# Fitting a helical minibinder to a UPF0102 protein

The surface covered by this binder has two parts: a helix displaying phenylalanine and leucine side chains, and a neighboring loop of tryptophan, arginine and prolines. Both belong to the UPF0102 protein D3874_24765 from Rhodospirillales. The 64-residue minibinder met them with its first and second helices.

Target sequence: MSLKARRQAQRAGRLAEFFAATSLRLRGWRIVARDWRCKQGEIDLVARRGGVVAFIEVKRRDGWTAAADAVSLRQRQRIGRAAAFFLAQHPGLASLQPRFDAILIVPWRPPSHIRDAWRID

Starting binder: PDEDDEIIEALMKMAAEAEKEVARKKKRMKRGGGSSEEDEEEIRPTLRFIAFLLEIIVYLMEQQ

Predicted complex (target, then binder):
């Protein structure tokens, strides 16, 4: 992979997360954390609205027909462990209902927010 | 402020590119003989994307 192609991929990733975060703000969500990392895993976005705290995976796709790709079981487990650590460090969020969401970013389409995309138990 | 202006300019360029994508889709559909309902379904998501970009631009301009 050339250096130019790598920089383009990094820029596309930052743009996708910008669109996802901004779409959440426009819909009344408060962004609590972005690109949060711990030893157990990472979370693209953490947002809250009302009684919900959502742990959000931002997924990029080449076209809308690829939207069927779900977050893998391994990725779900990593996000779940990271969310548990996040909540332990943020006791002010303990009363909120945790939820795992995805936001799909597809060229030429607005962000698609999939609520309650998977569950831990 | 100055960074918001750069973001707004980039978003306007994206909106212009999205309008070109709508035009390309319309050309393909004319060759395929699509109906007006099929035309709307092919173009609607991209029109919604343009609306989303404009919504962001207005939001950023109101914060200046």
């Amino acid at each position: 992979m050339s250096l130019k192609a790598r920089r383009q991929a990094q820029r596309a990733g930052r743009l996708a997360e910008f669109f996802a975060a901004t779409s959440l703000r426009l819909r009344g969500w408060r962004i609590v954390a972005r690109d949060w990392r711990c030893k157990q895993g990472e979370i693209d976005l953490v947002a809250r609205r009302g009684g919900v705290v959502a742990f959000i995976e931002v997924k990029r796709r080449d076209g809308w027909t690829a939207a069927a790709d779900a977050v893998s079981l391994r990725q779900r487990q990593r996000i779940g462990r990271a969310a548990a650590f996040f909540l332990a460090q943020h006791p002010g969020l303990a009363s909120l209902q945790p939820r795992f969401d995805a936001i799909l970013i597809v060229p030429w389409r607005p962000p698609s927010h999939i609520r309650d995309a998977w569950r831990i138990d | 402020p100055d960074e918001d202006d750069e973001i707004i300019e980039a978003l306007m360029k994206m909106a212009a590119e999205a309008e070109k994508e709508v035009a390309r889709k319309k050309k393909r559909m004319k060759r395929g003989g699509g109906s007006s309902e099929e035309d709307e379904e092919e173009i609607r998501p991209t029109l919604r994307f343009i609306a989303f970009l404009l919504e962001i631009i207005v939001y950023l301009m109101e914060q200046q």

All structures and outcomes here were computed, so any shift in binding is a prediction and was never measured. A script chose the changes, all in the binder, and each design was built on the running best and compared with it.

## 1. F52Q/E55W

In the binder's second helix, F52 lay against target residues F19, S23, L26, P110 and P111. Nearby E55 touched the target's L26 and formed a salt bridge with its R27.

With F52Q/E55W, the design was a far poorer predicted binder and could not be placed reliably on the target. Glutamine probably substituted badly for a ring spanning helix and loop, although the lost salt bridge may also have mattered.

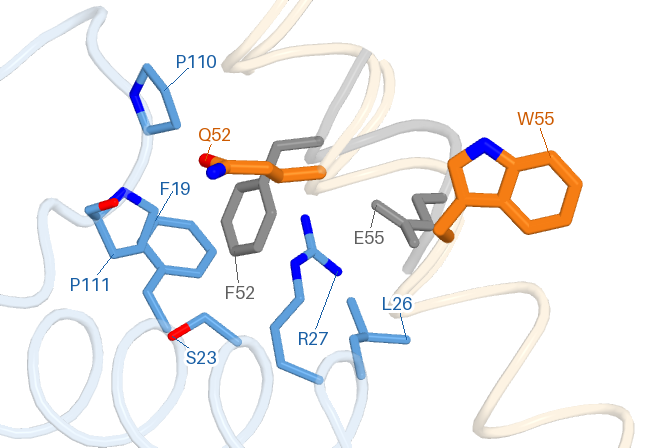
F52Q/E55W overlaid on the earlier pose near target F19, L26, R27 and P110, with old side chains gray, new ones orange and target residues blue. Only one of the repeated predictions is pictured each time, with dashes for its possible hydrogen bonds; some don't hold up in repeat predictions, and the text doesn't count them.

## 2. F49V/I56F

The binder's F49 reached the target's F19 and its loop residues W108, R109 and P110. I56, further along the second helix, rested on target F19 and T22.

F49V/I56F came out far behind in the prediction, with no dependable binding position. Valine may have left a hollow where the ring had been, while phenylalanine may have crowded the target helix.

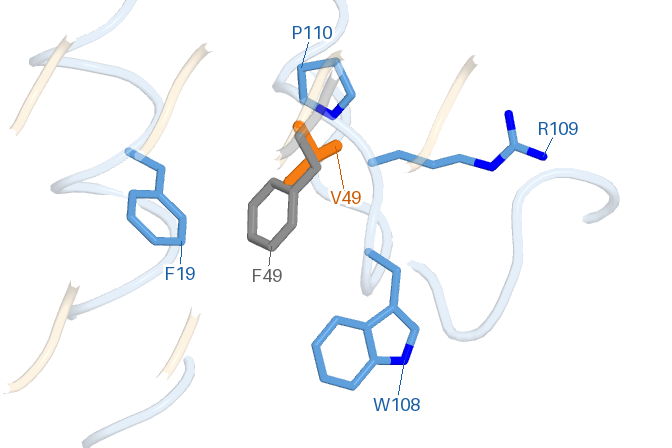
F49V superimposed on the earlier pose, with target F19, W108, R109 and P110.

## 3. T46V/F52E

T46V removed the hydroxyl from a binder residue that hydrogen-bonded to the backbone of target W108. F52E put an acid in place of the ring between the target's helix and prolines.

The pair was predicted to be very harmful, and the binder's placement became uncertain. Valine matches threonine's shape but has no polar group, and burying glutamate against greasy residues is costly. Either could explain the result.

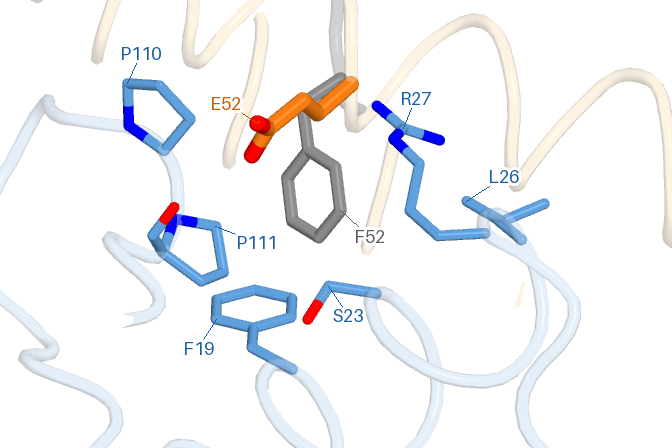
F52E laid onto the earlier pose among target F19, S23, L26, P110 and P111.

## 4. L11M/F52Y

L11, in the binder's first helix, only grazed target F19. It became methionine, while F52 gained a hydroxyl on the ring that contacted target F19, L26 and the prolines.

This design was predicted to bind much worse and had no trustworthy pose. Because L11 was peripheral, tyrosine is the likelier cause: its hydroxyl may have found neither room nor a partner.

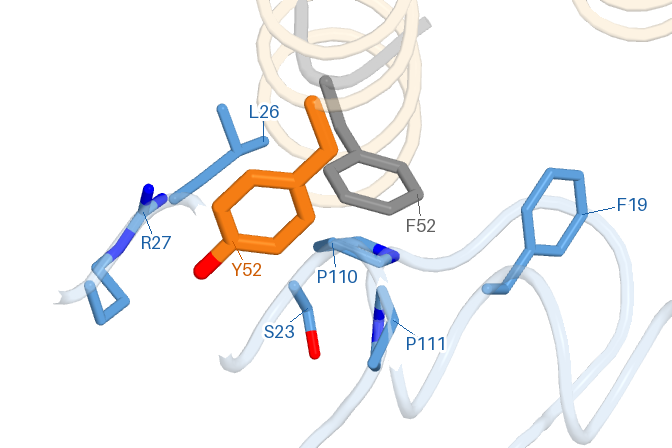
F52Y on the earlier pose, beside target F19, S23, L26 and P111.

## 5. E21D/F52Y

Here the same tyrosine at binder position 52 was paired with E21D, which shortened a first-helix side chain lying against target W108.

The changes were expected to hurt badly, and no convincing complex emerged. A similar result with a different partner strengthened the suspicion against tyrosine, though it was never tested alone.

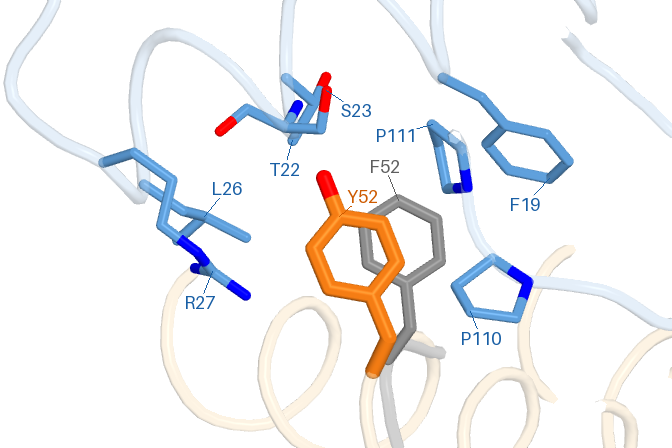
F52Y overlaid on the earlier pose near target F19, T22, L26 and P110.

## 6. A18L/E21A

The binder's A18 and E21, about a helical turn apart, both touched target W108. A18L/E21A enlarged the first and trimmed the second.

The result was a much poorer predicted binder whose position was unresolved. An alanine in direct contact often signals a tight fit, so leucine may have pushed the helix away. Shortening residue 21 could also have uncovered part of the tryptophan.

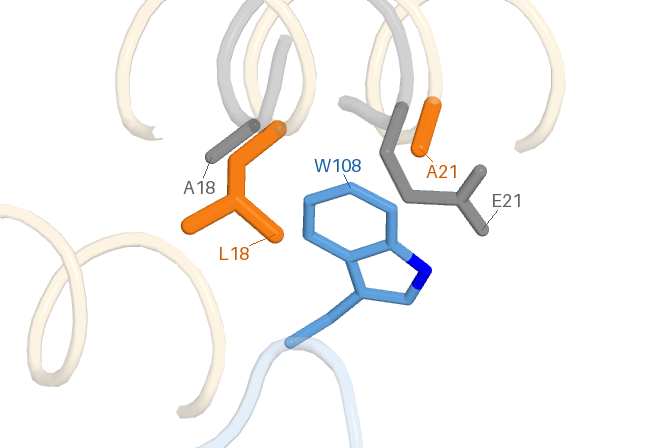
A18L/E21A superimposed on the earlier pose next to target W108.

## 7. E55K/I56V

E55K reversed the charge of the binder residue paired with target R27. I56V took a carbon off the side chain resting on target F19 and T22.

Together they fell far behind in the prediction, leaving the binding mode in doubt. Lysine would be expected to repel R27, and valine may have loosened the fit against the helix.

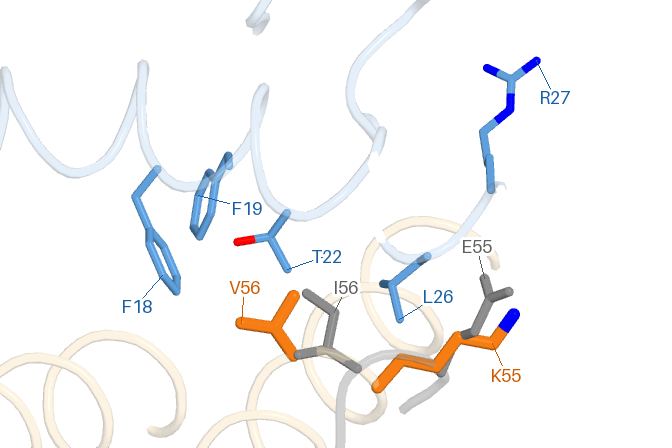
E55K/I56V with target F18, F19, T22, L26 and R27.

## 8. P45D/Y59M

These changes sat at opposite ends of the second helix's binding face. The binder's P45 touched target R109, and its Y59 leaned on target L26.

P45D/Y59M was predicted to bind better and became the running best. D45 kept the contact with R109 and added a salt bridge to it. M59 stayed against L26, while the binder's F52 lost touch with target P110. The new charge pair is a plausible source of the gain, but flexible methionine may also have fitted better than tyrosine.

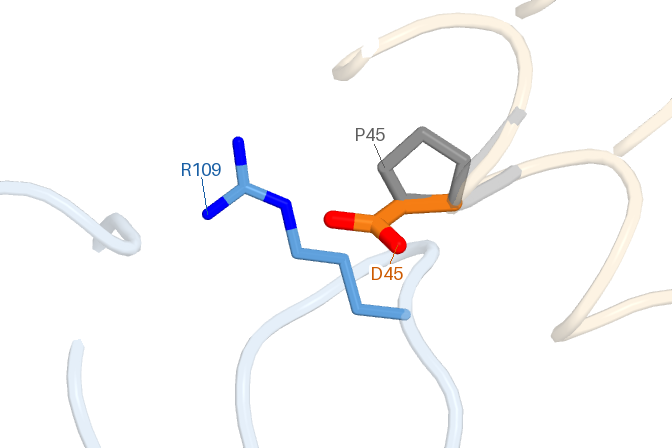
P45D beside target R109.

## 9. E21I/F49D

E21I put a branched hydrophobic residue where the binder's glutamate met target W108. F49D replaced the ring lying between target F19 and the W108–P110 stretch.

The design came out well behind the running best in the prediction, without a credible pose. Although target R109 was close, a short acid probably could not make up for a ring in such nonpolar surroundings. Isoleucine's share is unknown.

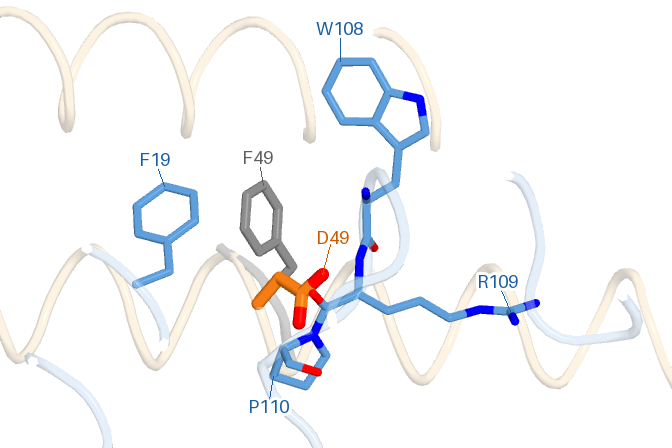
F49D laid onto the earlier pose among target F19, W108, R109 and P110.

## 10. F49W/I56R

F49W enlarged the binder's ring against target F19 and the loop. I56R brought a positive charge to the position covering target F19 and T22.

This combination was predicted to be strongly harmful, and the model could not settle on a placement. Arginine seems ill suited to that largely hydrophobic patch, but this design alone could not separate its effect from the extra bulk of tryptophan.

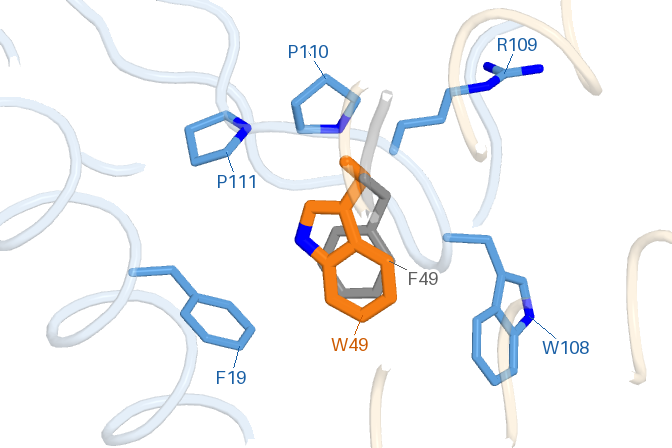
F49W overlaid on the earlier pose with target F19 and loop residues W108 to P111.

## 11. A10I/F49W

Tryptophan again replaced the binder's F49 between target F19 and the loop, now alongside a change to first-helix A10, which had no consistent contact with the target.

A10I/F49W was predicted to be harmless, about level with the running best, and was not kept. W49 touched the same target residues as phenylalanine had, I10 made no lasting contact, and binder M14 lost its contact with target L15. The site apparently had room for a larger ring, which points to I56R as the main problem in design 10.

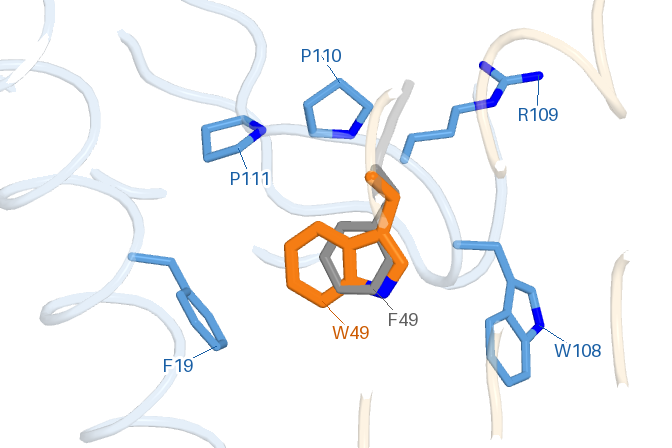
F49W against target F19, W108, R109, P110 and P111.

## 12. M14P/D45N

M14, in the binder's first helix, contacted target L15 and F19, while D45 held the salt bridge to target R109.

M14P/D45N was expected to hurt severely, and gave no reliable arrangement of the two proteins. Proline lacks the backbone NH that a helix relies on and may have distorted the fold. Asparagine also gave up the charge pair, so the causes remain entangled.

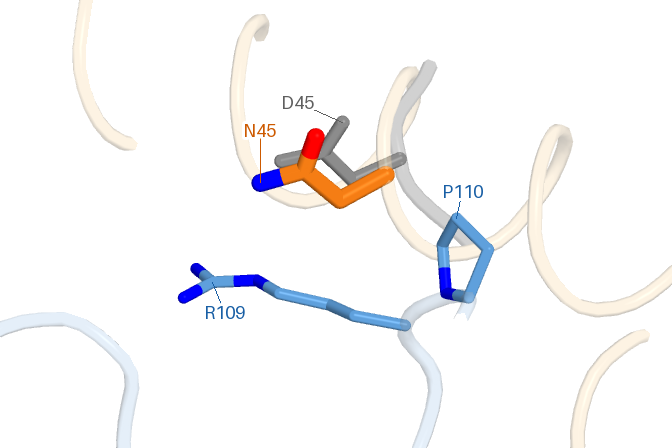
D45N superimposed on the earlier pose near target R109 and P110.

## 13. E21R/R48A

E21R reversed the charge of the binder side chain beside target W108. R48A cut back a second-helix arginine that touched target P110.

The design was a better predicted binder and took over as the running best. R21 and A48 kept those contacts, and binder M59 gained one with target T22. Arginine can lie favorably across a tryptophan ring, and removing R48 may have eased repulsion near target R109. Neither change was isolated, so both explanations are tentative.

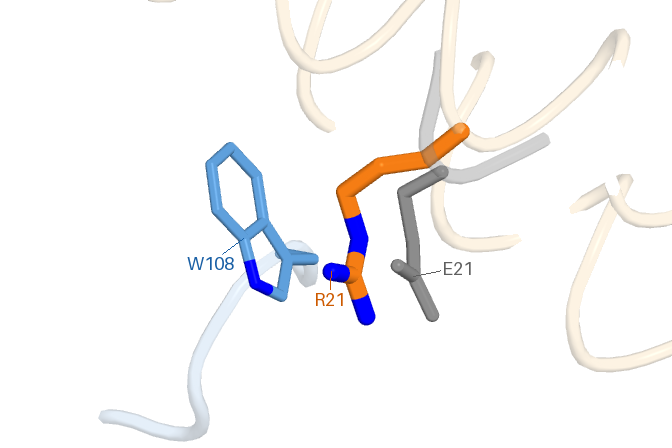
E21R next to target W108.

## 14. E17R/E55D

The binder's E17 also lay against target W108. Its E55 still touched target L26, though it no longer showed the salt bridge to R27.

E17R/E55D was predicted to bind far worse, with the pose left uncertain. R17 may have repelled the binder's own R21 a turn away, and aspartate may have been too short to reach L26 or less comfortable in a helix.

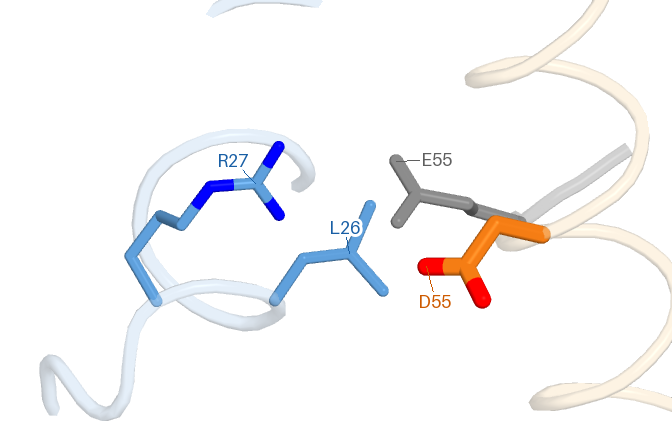
E55D laid onto the earlier pose beside target L26 and R27.

## 15. L11R/L53M

At this stage the binder's L11 just brushed target F18 and F19, and its L53 sat against F19 from the second helix.

L11R/L53M made a much poorer predicted binder that could not be docked with confidence. The contacts do not readily explain so large an effect. Perhaps these leucines also helped hold the binder's helices together, or arginine was unwelcome beside the aromatic patch.

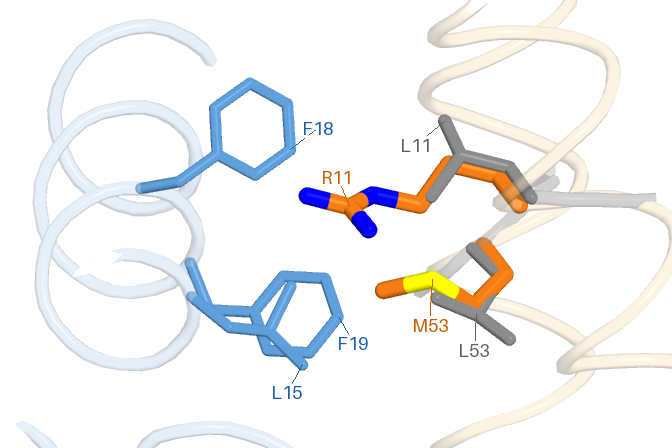
L11R/L53M overlaid on the earlier pose near target L15, F18 and F19.

## 16. M14K/F49W

M14K placed a charge on a binder residue touching target F19. F49W once more enlarged the ring between F19 and the target's loop.

The pair came out far behind in the prediction and yielded no secure pose. Since W49 was tolerated in design 11, albeit in a slightly different background, lysine against the hydrophobic F19 is the likelier cause.

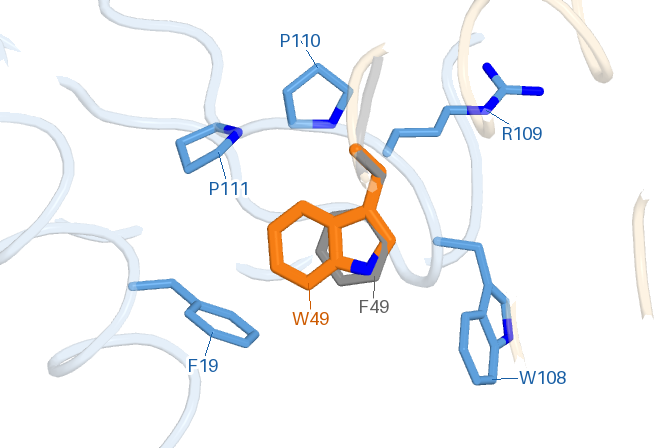
F49W on the earlier pose, with target F19, W108, R109 and P110.

## What this target wants from a binder

The best design overall was design 13, carrying E21R/P45D/R48A/Y59M. It was predicted to bind far better than the starting binder, and its interface was modelled with confidence.

Final binder: PDEDDEIIEALMKMAAEAEKRVARKKKRMKRGGGSSEEDEEEIRDTLAFIAFLLEIIVMLMEQQ

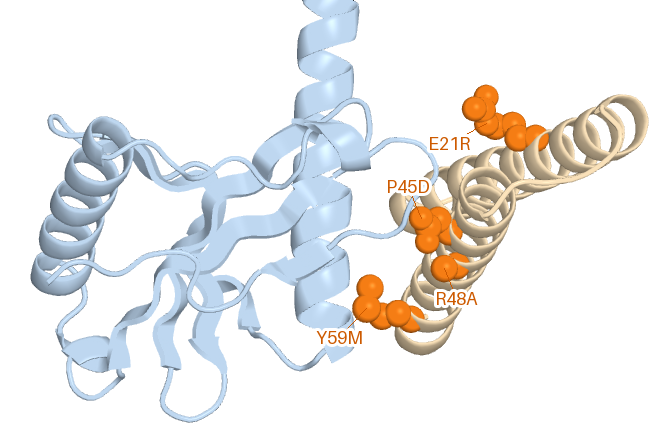
The final complex, with the target pale blue, the binder pale orange and the side chains changed from the start as orange spheres.

The predictions favor a hydrophobic center built around target F19, contacted by binder M14, F49, F52, L53 and I56. Position 49 suited a large aromatic, either phenylalanine or tryptophan. Position 52 appeared stricter, since even designs with tyrosine fell far behind.

Along the target's loop, the favored binder had E17, a small A18 and a long R21 against W108, with T46 hydrogen-bonding to that residue's backbone. It offered an acid at 45 to target R109 and alanine at 48 to P110. On the helix side, binder E55 touched L26, and M59 lay across T22, R25 and L26.

The predictions argue against charges in the hydrophobic center, shrinking or adding polarity to its rings, and proline within the first helix. Both gains came from reworking the rim while leaving the center intact, although other rim changes were part of large predicted losses. Because every design changed two residues, these preferences for single positions remain inferences.